The target was the hyphally-regulated cell wall protein N-terminal domain-containing protein from Dikarya.

Target sequence: MKFATFLTAAAALLSYSNAFTLIVKDDGSEYDGLHLSSYPDGTNYGPVFLSDNNPTDFTYEGTLNVTDDESAALGVYQNQVEIGARADTKVSLHNHVFTYNGTSDCFRACTEVTAYQPGPFILFSKDEEYFAGKGCTPIRLEAAW

Starting minibinder sequence: SPERIERFERIFAEQNELRPRLERAKAAKAADPDDEEIAAEIKRLIARIKELINEKIQLYLQQ

Here is the predicted structure of the unmutated complex.
């Protein structure tokens, strides 16, 4: 498994022309250090989940697209973070933090609902009550090279 | 296969057992911040939950 080699400390400007992954930053939680990953069905499309390895690589040029499949874009669809066939221009990186519609603090990692989900999934809502009873923990996703 | 289904179900069952234990351990830690046994249990529970996440994804990738 490769975490981004830091190499070019020079960093942020060059970062968006190279592939990167999205990593949870939530010190002390069971989600800290997990990667955002596409659903493992061979298509790249569908809900994303959190995994200990197997991160999905993205590039960012106004939208977040899967590196080897520019038709596949990260977005928020009906409160769930997913990779879909249409670019979502409300998704962005702000100081390398994953944001939606200008907000980075409305994402939560939620525990699996069935045995057949690949891992925890990510929901977005500005309404705190939306998360009630869903086993969700606030998270922050950051780009990593 | 019934064998794969059983493995998915076992992982899910263990996660559902461990997550409430983790929440209780976090609450106990807040009440007794200096207890090294509680801190070690939290660390073991987190490590096991992450291990189960990885095991499930490996099971998906073995198809």
């Amino acid at each position: 498994m490769k975490f981004a080699t830091f190499l070019t400390a020079a960093a942020a400007l060059l970062s968006y022309s190279n592939a990167f992954t999205l990593i949870v930053k939530d010190d002390g939680s069971e989600y800290d250090g997990l990667h955002l990953s596409s659903y493992p069905d061979g298509t790249n499309y569908g809900p994303v989940f959190l995994s200990d390895n197997n991160p999905t690589d993205f590039t960012y040029e106004g939208t977040l697209n899967v590196t080897d499949d520019e038709s596949a874009a990260l977005g928020v669809y009906q409160n769930q973070v997913e990779i879909g066939a249409r670019a979502d221009t409300k998704v962005s990186l702000h100081n390398h933090v994953f944001t939606y519609n200008g907000t980075s603090d409305c994402f939560r990692a939620c525990t699996e609902v069935t045995a057949y989900q690949p891992g925890p999934f990510i929901l977005f809502s500005k309404d705190e009550e939306y998360f009630a009873g869903k086993g969700c923990t606030p998270i922050r996703l950051e780009a990593a090279w | 296969s019934p064998e794969r289904i059983e493995r998915f179900e076992r992982i899910f069952a263990e996660q559902n057992e461990l997550r409430p234990r983790l929440e209780r351990a976090k609450a106990a830690k807040a009440a007794d911040p200096d207890d090294e046994e509680i801190a070690a249990e939290i660390k073991r529970l987190i490590a096991r939950i992450k291990e189960l996440i990885n095991e499930k994804i490996q099971l998906y990738l073995q198809q």

All structures and effects on binding described here were computational predictions, and none was measured.

The first mutant carried F8A, in the binder's first helix, where Phe8 had rested against target Tyr116. Its predicted grip on the target was tighter than before, and it replaced the starting design as the reference for comparison. Ala8 only grazed target Ala115, but binder Glu9 now settled against target Ala115 and Tyr116, while binder Ile57 left target Phe49. Removing the ring may have let the helix sit closer to the target loop.

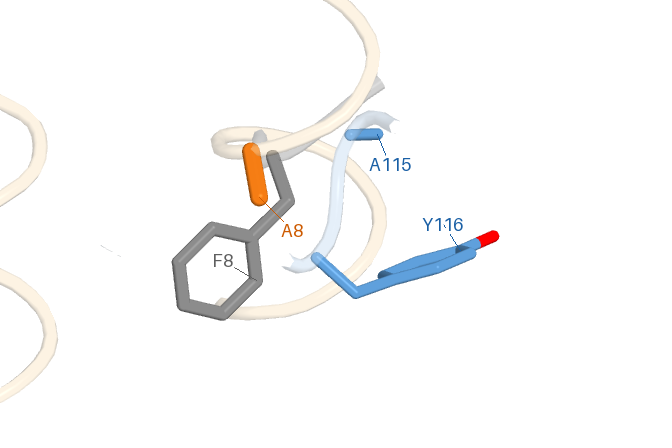
F8A beside target Ala115 and Tyr116, with the old side chain gray, the new one orange and target residues blue. Only one of the repeated predictions is pictured each time, with dashes for its possible hydrogen bonds; the text goes by what most predictions agree on, which may be fewer bonds.

K56A shortened a second-helix lysine that formed a salt bridge with target Glu112, hydrogen-bonded to the backbone of Gln117 and touched Pro118. When it was modeled, the complex was greatly destabilized, and the reference stood. The binder could not be placed reliably, probably because a methyl group offers neither the charge nor the hydrogen-bond donor that this loop accepted.

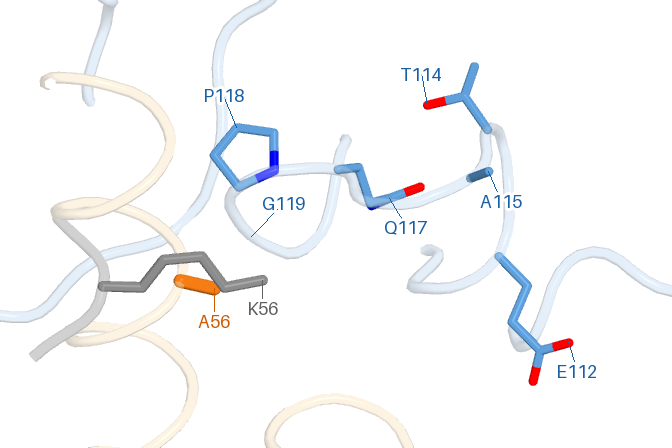
K56A with target Glu112, Gln117 and Pro118.

E9W, F12V and E23H came together in the first helix. Binder Glu9 had hydrogen-bonded to target Tyr116, Phe12 had covered target residues Glu112 through Ala115, and Glu23 had sat near the like charge of target Glu30. This mutant behaved in the prediction as a severely compromised binder and was dropped. Trp9 lay against target Thr114 and Ala115, Val12 reached only Val113 and Thr114, and His23 had no steady partner. Poorer fit along the loop may have outweighed any relief of repulsion, but no substitution was isolated.

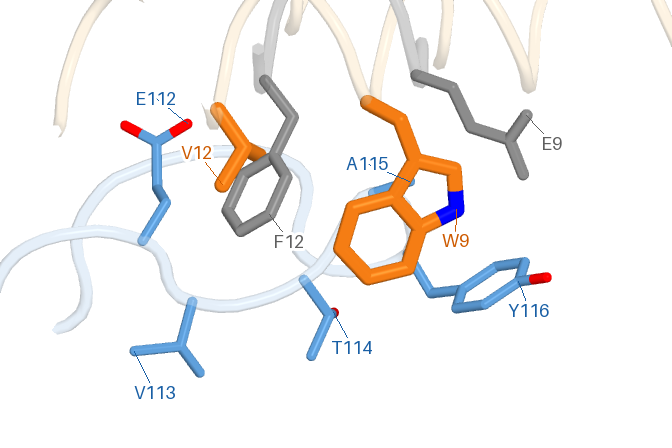
F12V and E9W along target residues Glu112 through Tyr116.

Q15L, Q58D and Y60F spanned both helices. Binder Gln15 had hydrogen-bonded to target Glu112, Gln58 had brushed target Asn53, and Tyr60 had touched target Pro40 and Pro118 while bonding to the Tyr116 backbone. Predicted affinity was raised, and this mutant became the reference. Leu15 made little contact, Asp58 hydrogen-bonded to target Asn53, and Phe60 lay against target Pro40 and Tyr116 through Pro118. Binder Asn54 and Lys56 also gained hydrogen bonds. A better-seated second helix was a plausible cause, with the credit belonging to the set.

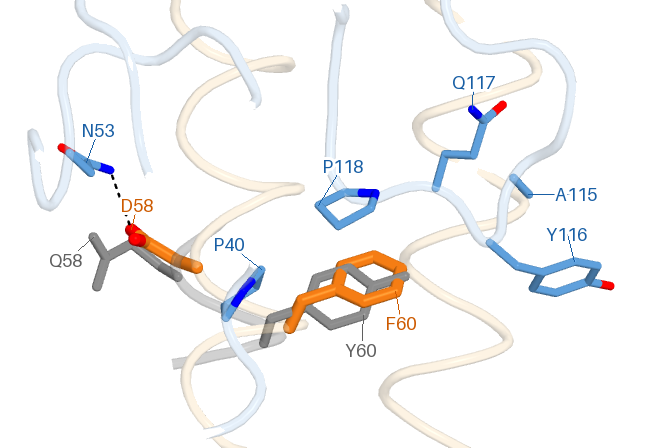
Y60F and Q58D with target Pro40, Asn53, Tyr116 and Pro118.

The next mutant combined F12I, I46L and D58P. Binder Phe12 had lain along target Glu112 through Ala115, Ile46 had met target Ser29 and Glu30, and Asp58 had bonded to target Asn53. The modeled grip was far looser, so none was kept. Leu46 retained the same partners, but Ile12 missed target Val113 and Pro58 lost the hydrogen bond. Proline lacks a backbone amide hydrogen and may also have disturbed the second helix, although its effect was not separated from the others.

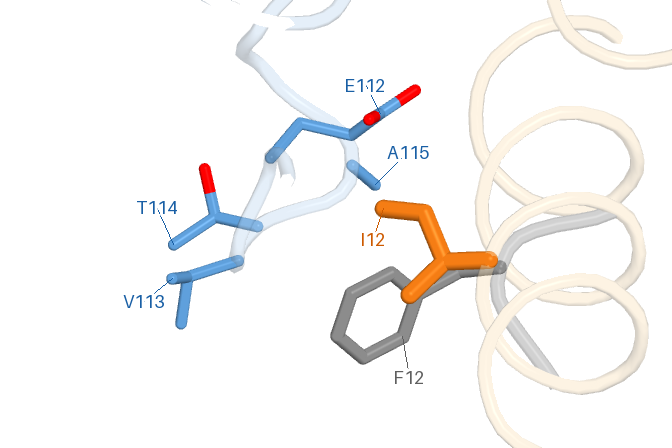
F12I beside target residues Glu112 through Ala115.

L22M, K56M and F60G altered a leucine touching target Glu30, the lysine paired with target Glu112, and the ring lying against target Pro40 and Tyr116 through Pro118. When these were modeled, the complex was strongly destabilized, and the mutant was set aside. No dependable binding arrangement emerged. Methionine lacks lysine's charge, and glycine both removes the ring and weakens helices, so several losses could have contributed.

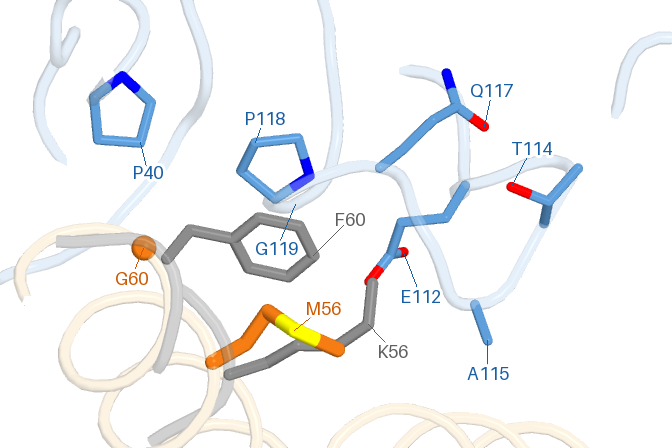
K56M and F60G, laid onto the reference pose, with target Pro40, Glu112 and Pro118.

K56A was then made in the current reference, where binder Lys56 bridged to target Glu112 and bonded to the backbones of Ala115 and Gln117. The mutant was computed to be a much poorer binder, and lysine stayed. Once more the binder's position was unresolved, suggesting that the substitutions adopted in the meantime could not compensate for this polar anchor.

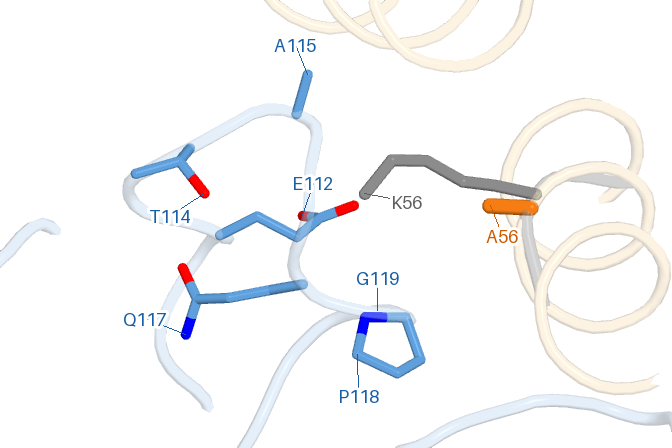
K56A, laid onto the reference pose, with target Glu112, Ala115 and Gln117.

Near the binder's amino terminus, I5L replaced an isoleucine that just skimmed target Tyr116. Predicted affinity was neither appreciably raised nor lowered, and the reference was retained. Leu5 made fuller contact with the tyrosine, but extra nonpolar contact at this edge apparently added little.

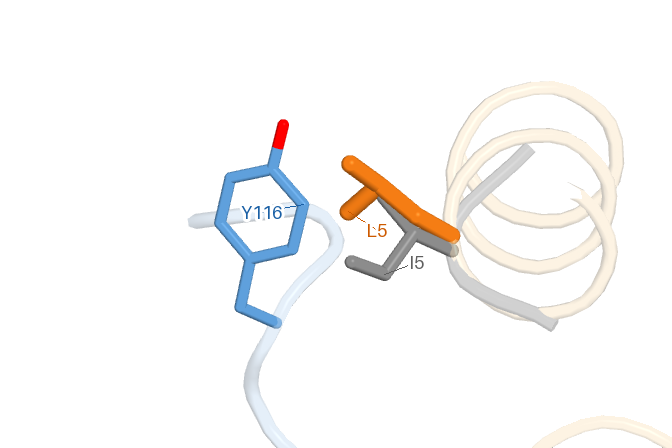
I5L beside target Tyr116.

I57F put an aromatic ring in the second helix, where Ile57 had touched target Ser51 and Pro118. The predicted grip was tighter than before, and the mutant became the reference. Phe57 kept those partners and also reached target Ser37, Ser38, Phe49 and Asn53. The broad, flat ring probably filled space that isoleucine had left open, which seemed to outweigh the loss of the bond from binder Lys56 to the target Ala115 backbone.

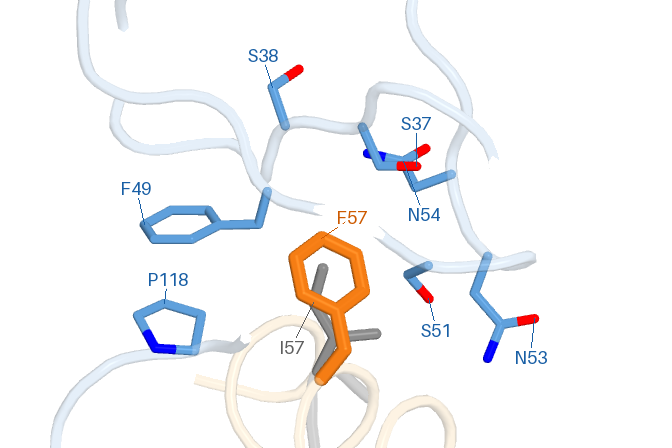
I57F among target Ser37, Ser38, Phe49, Ser51, Asn53 and Pro118.

F12L exchanged the ring covering target Glu112 through Ala115 for an aliphatic side chain. The modeled complex was essentially unaffected in stability, and Phe12 was kept. Leu12 touched only target Glu112 and Thr114, and binder Glu9 lost its hydrogen bond to target Tyr116. Neither that bond nor the ring therefore appeared essential. If valine and isoleucine had contributed to the earlier setbacks, their beta-branched shape, less suited to helices, was a likelier cause than reduced coverage alone.

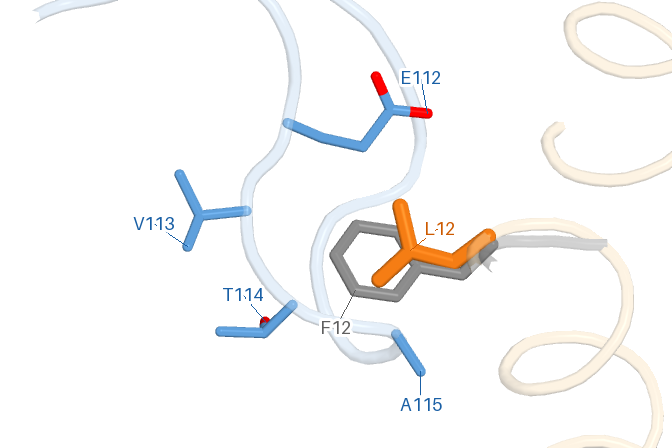
F12L with target Glu112, Val113, Thr114 and Ala115.

L22G, K26M and F57W were introduced together. Binder Leu22 and Lys26 had met target Glu30, through close contact and a salt bridge respectively, and Phe57 had occupied the site by target Phe49 and Pro118. The mutant behaved computationally as a badly compromised binder and was discarded. The prediction gave no trustworthy placement. Tryptophan may have been too bulky, but the lost charge and a glycine within the helix were equally plausible causes.

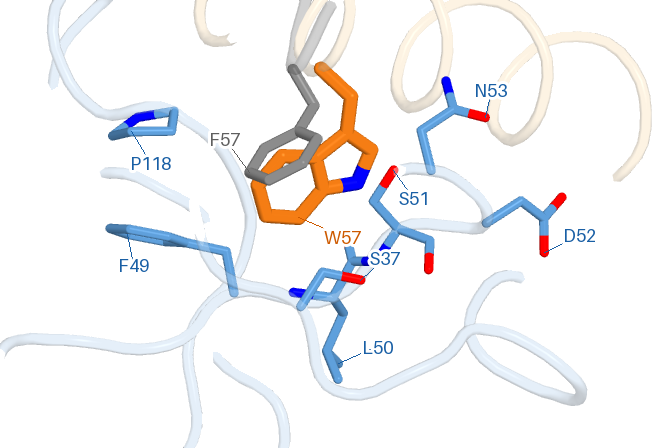
F57W, laid onto the reference pose, with target Ser37, Phe49, Ser51 and Pro118.

In the second helix, I49N, D58L and L61N replaced an isoleucine touching target Glu30, an aspartate bonded to target Asn53 and a leucine against target Asn54. Predicted affinity was lowered, leaving the reference in place. Binder Asn49 still met target Glu30, Leu58 touched target Asn53 without a hydrogen bond, and Asn61 only grazed target Pro40 and Asp41. The missing bond may have mattered, as it was also absent with Pro58, but neither substitution was tested alone.

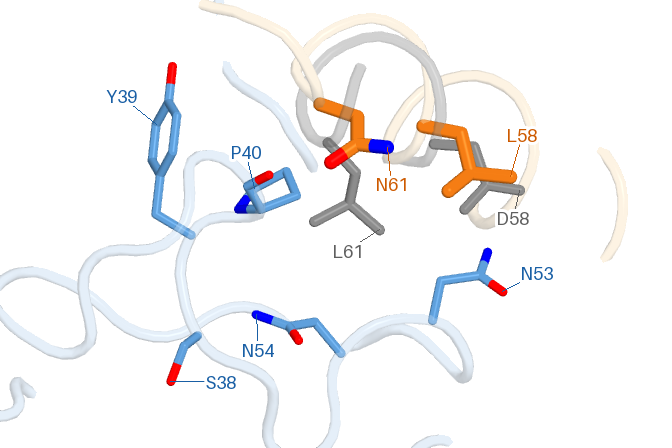
L61N and D58L near target Pro40, Asn53 and Asn54.

Another mutant carried R19A, L22V and K56R. Binder Arg19 and Lys56 had both formed salt bridges with target Glu112, while Leu22 had contacted target Glu30. When it was modeled, the complex was heavily destabilized, and the substitutions were rejected. The binder found no well-defined position. Alanine removed a positive charge, and arginine's larger tip may not have fitted where lysine had reached the target backbone, though either explanation remained tentative.

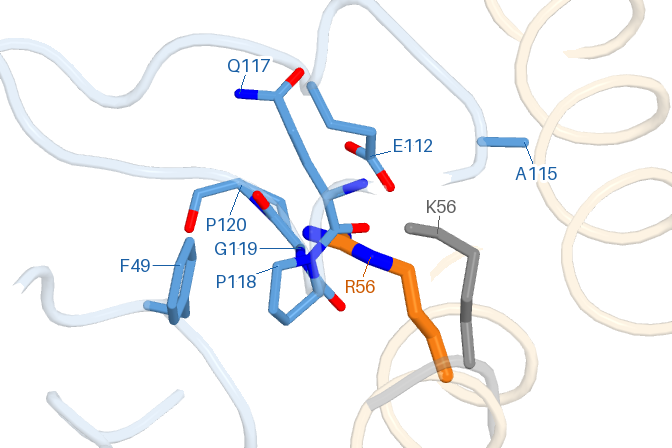
K56R, laid onto the reference pose, with target Glu112, Gln117 and Pro118.

F12S, R19E and F60W all faced one target loop. Binder Phe12 had covered its Glu112 through Ala115, Arg19 had paired with its Glu112, and Phe60 had lined its Tyr116 through Pro118. The mutant was predicted to be a far weaker binder and went no further. Its contacts could not be assigned with confidence. Placing Glu19 near target Glu112 probably turned attraction into repulsion, while the small serine and large tryptophan may have spoiled the fit.

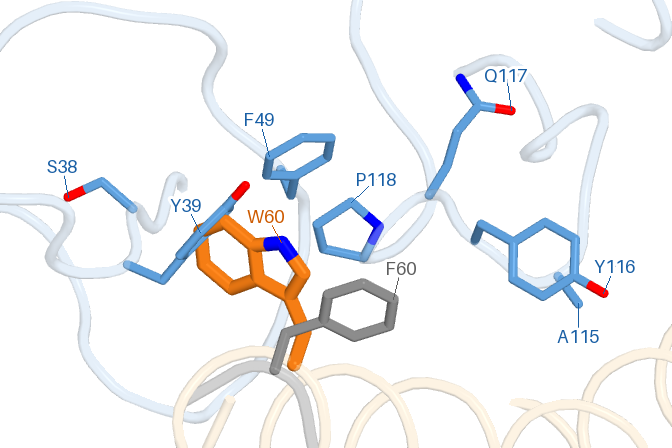
F60W, laid onto the reference pose, with target Tyr39, Tyr116 and Pro118.

L22N, I53N and N54H changed a leucine beside target Glu30, an isoleucine against target Leu34 and Pro120, and an asparagine hydrogen-bonded to target Ser51 and Asp52. Computed affinity was sharply lowered, and the reference was unchanged. Binder Asn22 and Asn53 held no steady contacts, His54 bonded to target Asp52 but not Ser51, and binder Lys26 lost its salt bridge. Asparagine was probably a poor match for the nonpolar leucine and proline patch, though all three substitutions could have contributed.

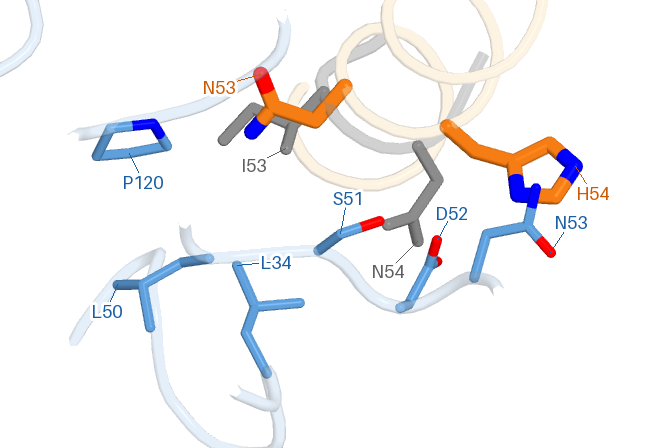
N54H and I53N with target Leu34, Ser51, Asp52 and Pro120.

I5L was tried again, now alongside Phe57, with binder Ile5 still in glancing contact with target Tyr116. The predicted grip was about as tight as before, and isoleucine remained. Leu5 again leaned on the tyrosine, supporting the inference that this contact was peripheral.

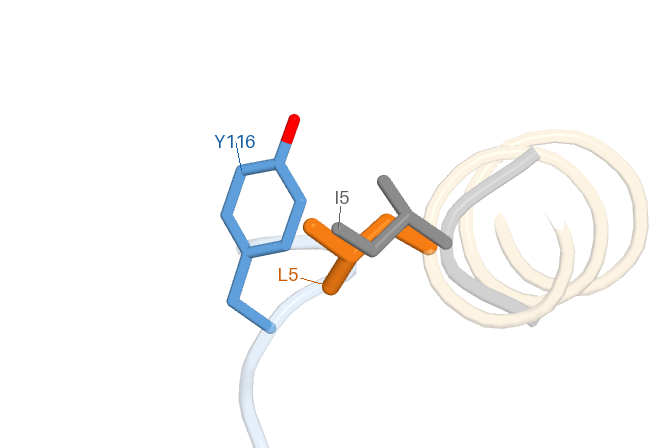
I5L next to target Tyr116.

E9D shortened the binder glutamate that lay against target Ala115 and hydrogen-bonded to Tyr116. When it was modeled, the complex was about equally stable, so Glu9 was retained. Asp9 kept the hydrogen bond but left target Ala115, while binder Ile5 gained contact with target Tyr116. The length of this acidic side chain seemed to matter little.

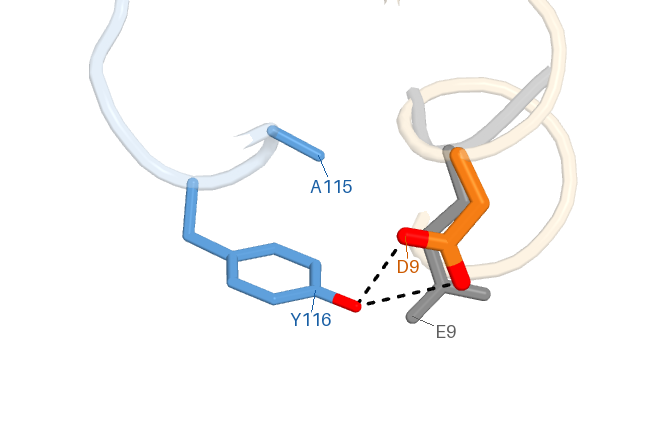
E9D with target Ala115 and Tyr116.

K50N, N54H and L61Q ran along the second helix. Binder Lys50 had touched target Glu30 and bonded to the Asp32 backbone, binder Asn54 had bonded to target Ser51 and Asp52, and Leu61 had met the target's own Asn54. The mutant behaved in the model as a greatly impaired binder and was not adopted. No reliable docking geometry was found. Asparagine may have lacked lysine's reach, and histidine may have upset the hydrogen bonding near target Ser51.

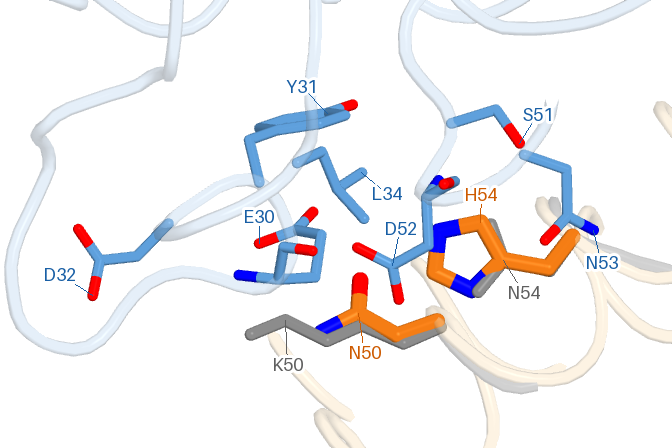
N54H and K50N, laid onto the reference pose, with target Glu30, Asp32, Ser51 and Asp52.

L61Q alone replaced the leucine resting against target Asn54. Predicted affinity was neither notably raised nor lowered, and the reference stood. Gln61 hydrogen-bonded to that asparagine and touched target Pro40, apparently an even exchange. This tolerance pointed to K50N, N54H or both as the likely source of the preceding loss.

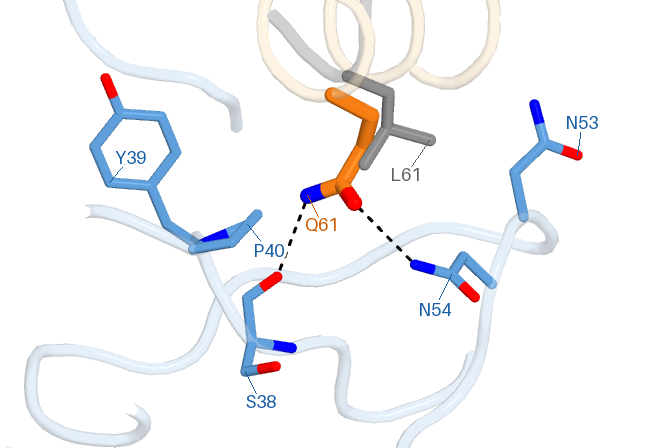
L61Q near target Pro40, Asn53 and Asn54.

The best design overall carried F8A, Q15L, I57F, Q58D and Y60F. It was predicted to bind far better than the starting design, through a confidently modeled interface.

Final sequence: SPERIERAERIFAELNELRPRLERAKAAKAADPDDEEIAAEIKRLIARIKELINEKFDLFLQQ

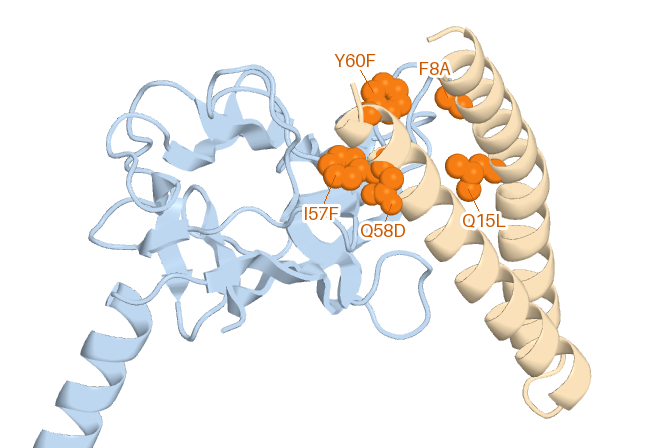
The whole final complex, with the target pale blue, the binder pale orange and side chains that differ from the start as orange spheres.

The predictions favored a binder that met the target loop from Glu112 to Pro120 with positive charge and nonpolar side chains. The clearest requirement was binder Lys56, paired with target Glu112 and bonded to the Gln117 backbone. The substitutions that helped on their own placed a small alanine at binder position 8 and phenylalanine at 57, against target Phe49 and Pro118. Position 12 accepted either phenylalanine or leucine.

Combined substitutions gave less certain support for other binder residues: positive Arg19 near target Glu112, Leu22 and Lys26 at target Glu30, nonpolar Ile53 and Phe60 by the loop's prolines, and hydrogen-bonding Lys50, Asn54 and Asp58 along the second helix. Binder positions 5, 9 and 61 tolerated leucine, aspartate and glutamine respectively, without predicted gain. Above all, the predictions disfavored removing Lys56. They also went against combinations that put glycine or proline in a helix, introduced tryptophan at the interface, reversed the charge at position 19 or made position 53 polar.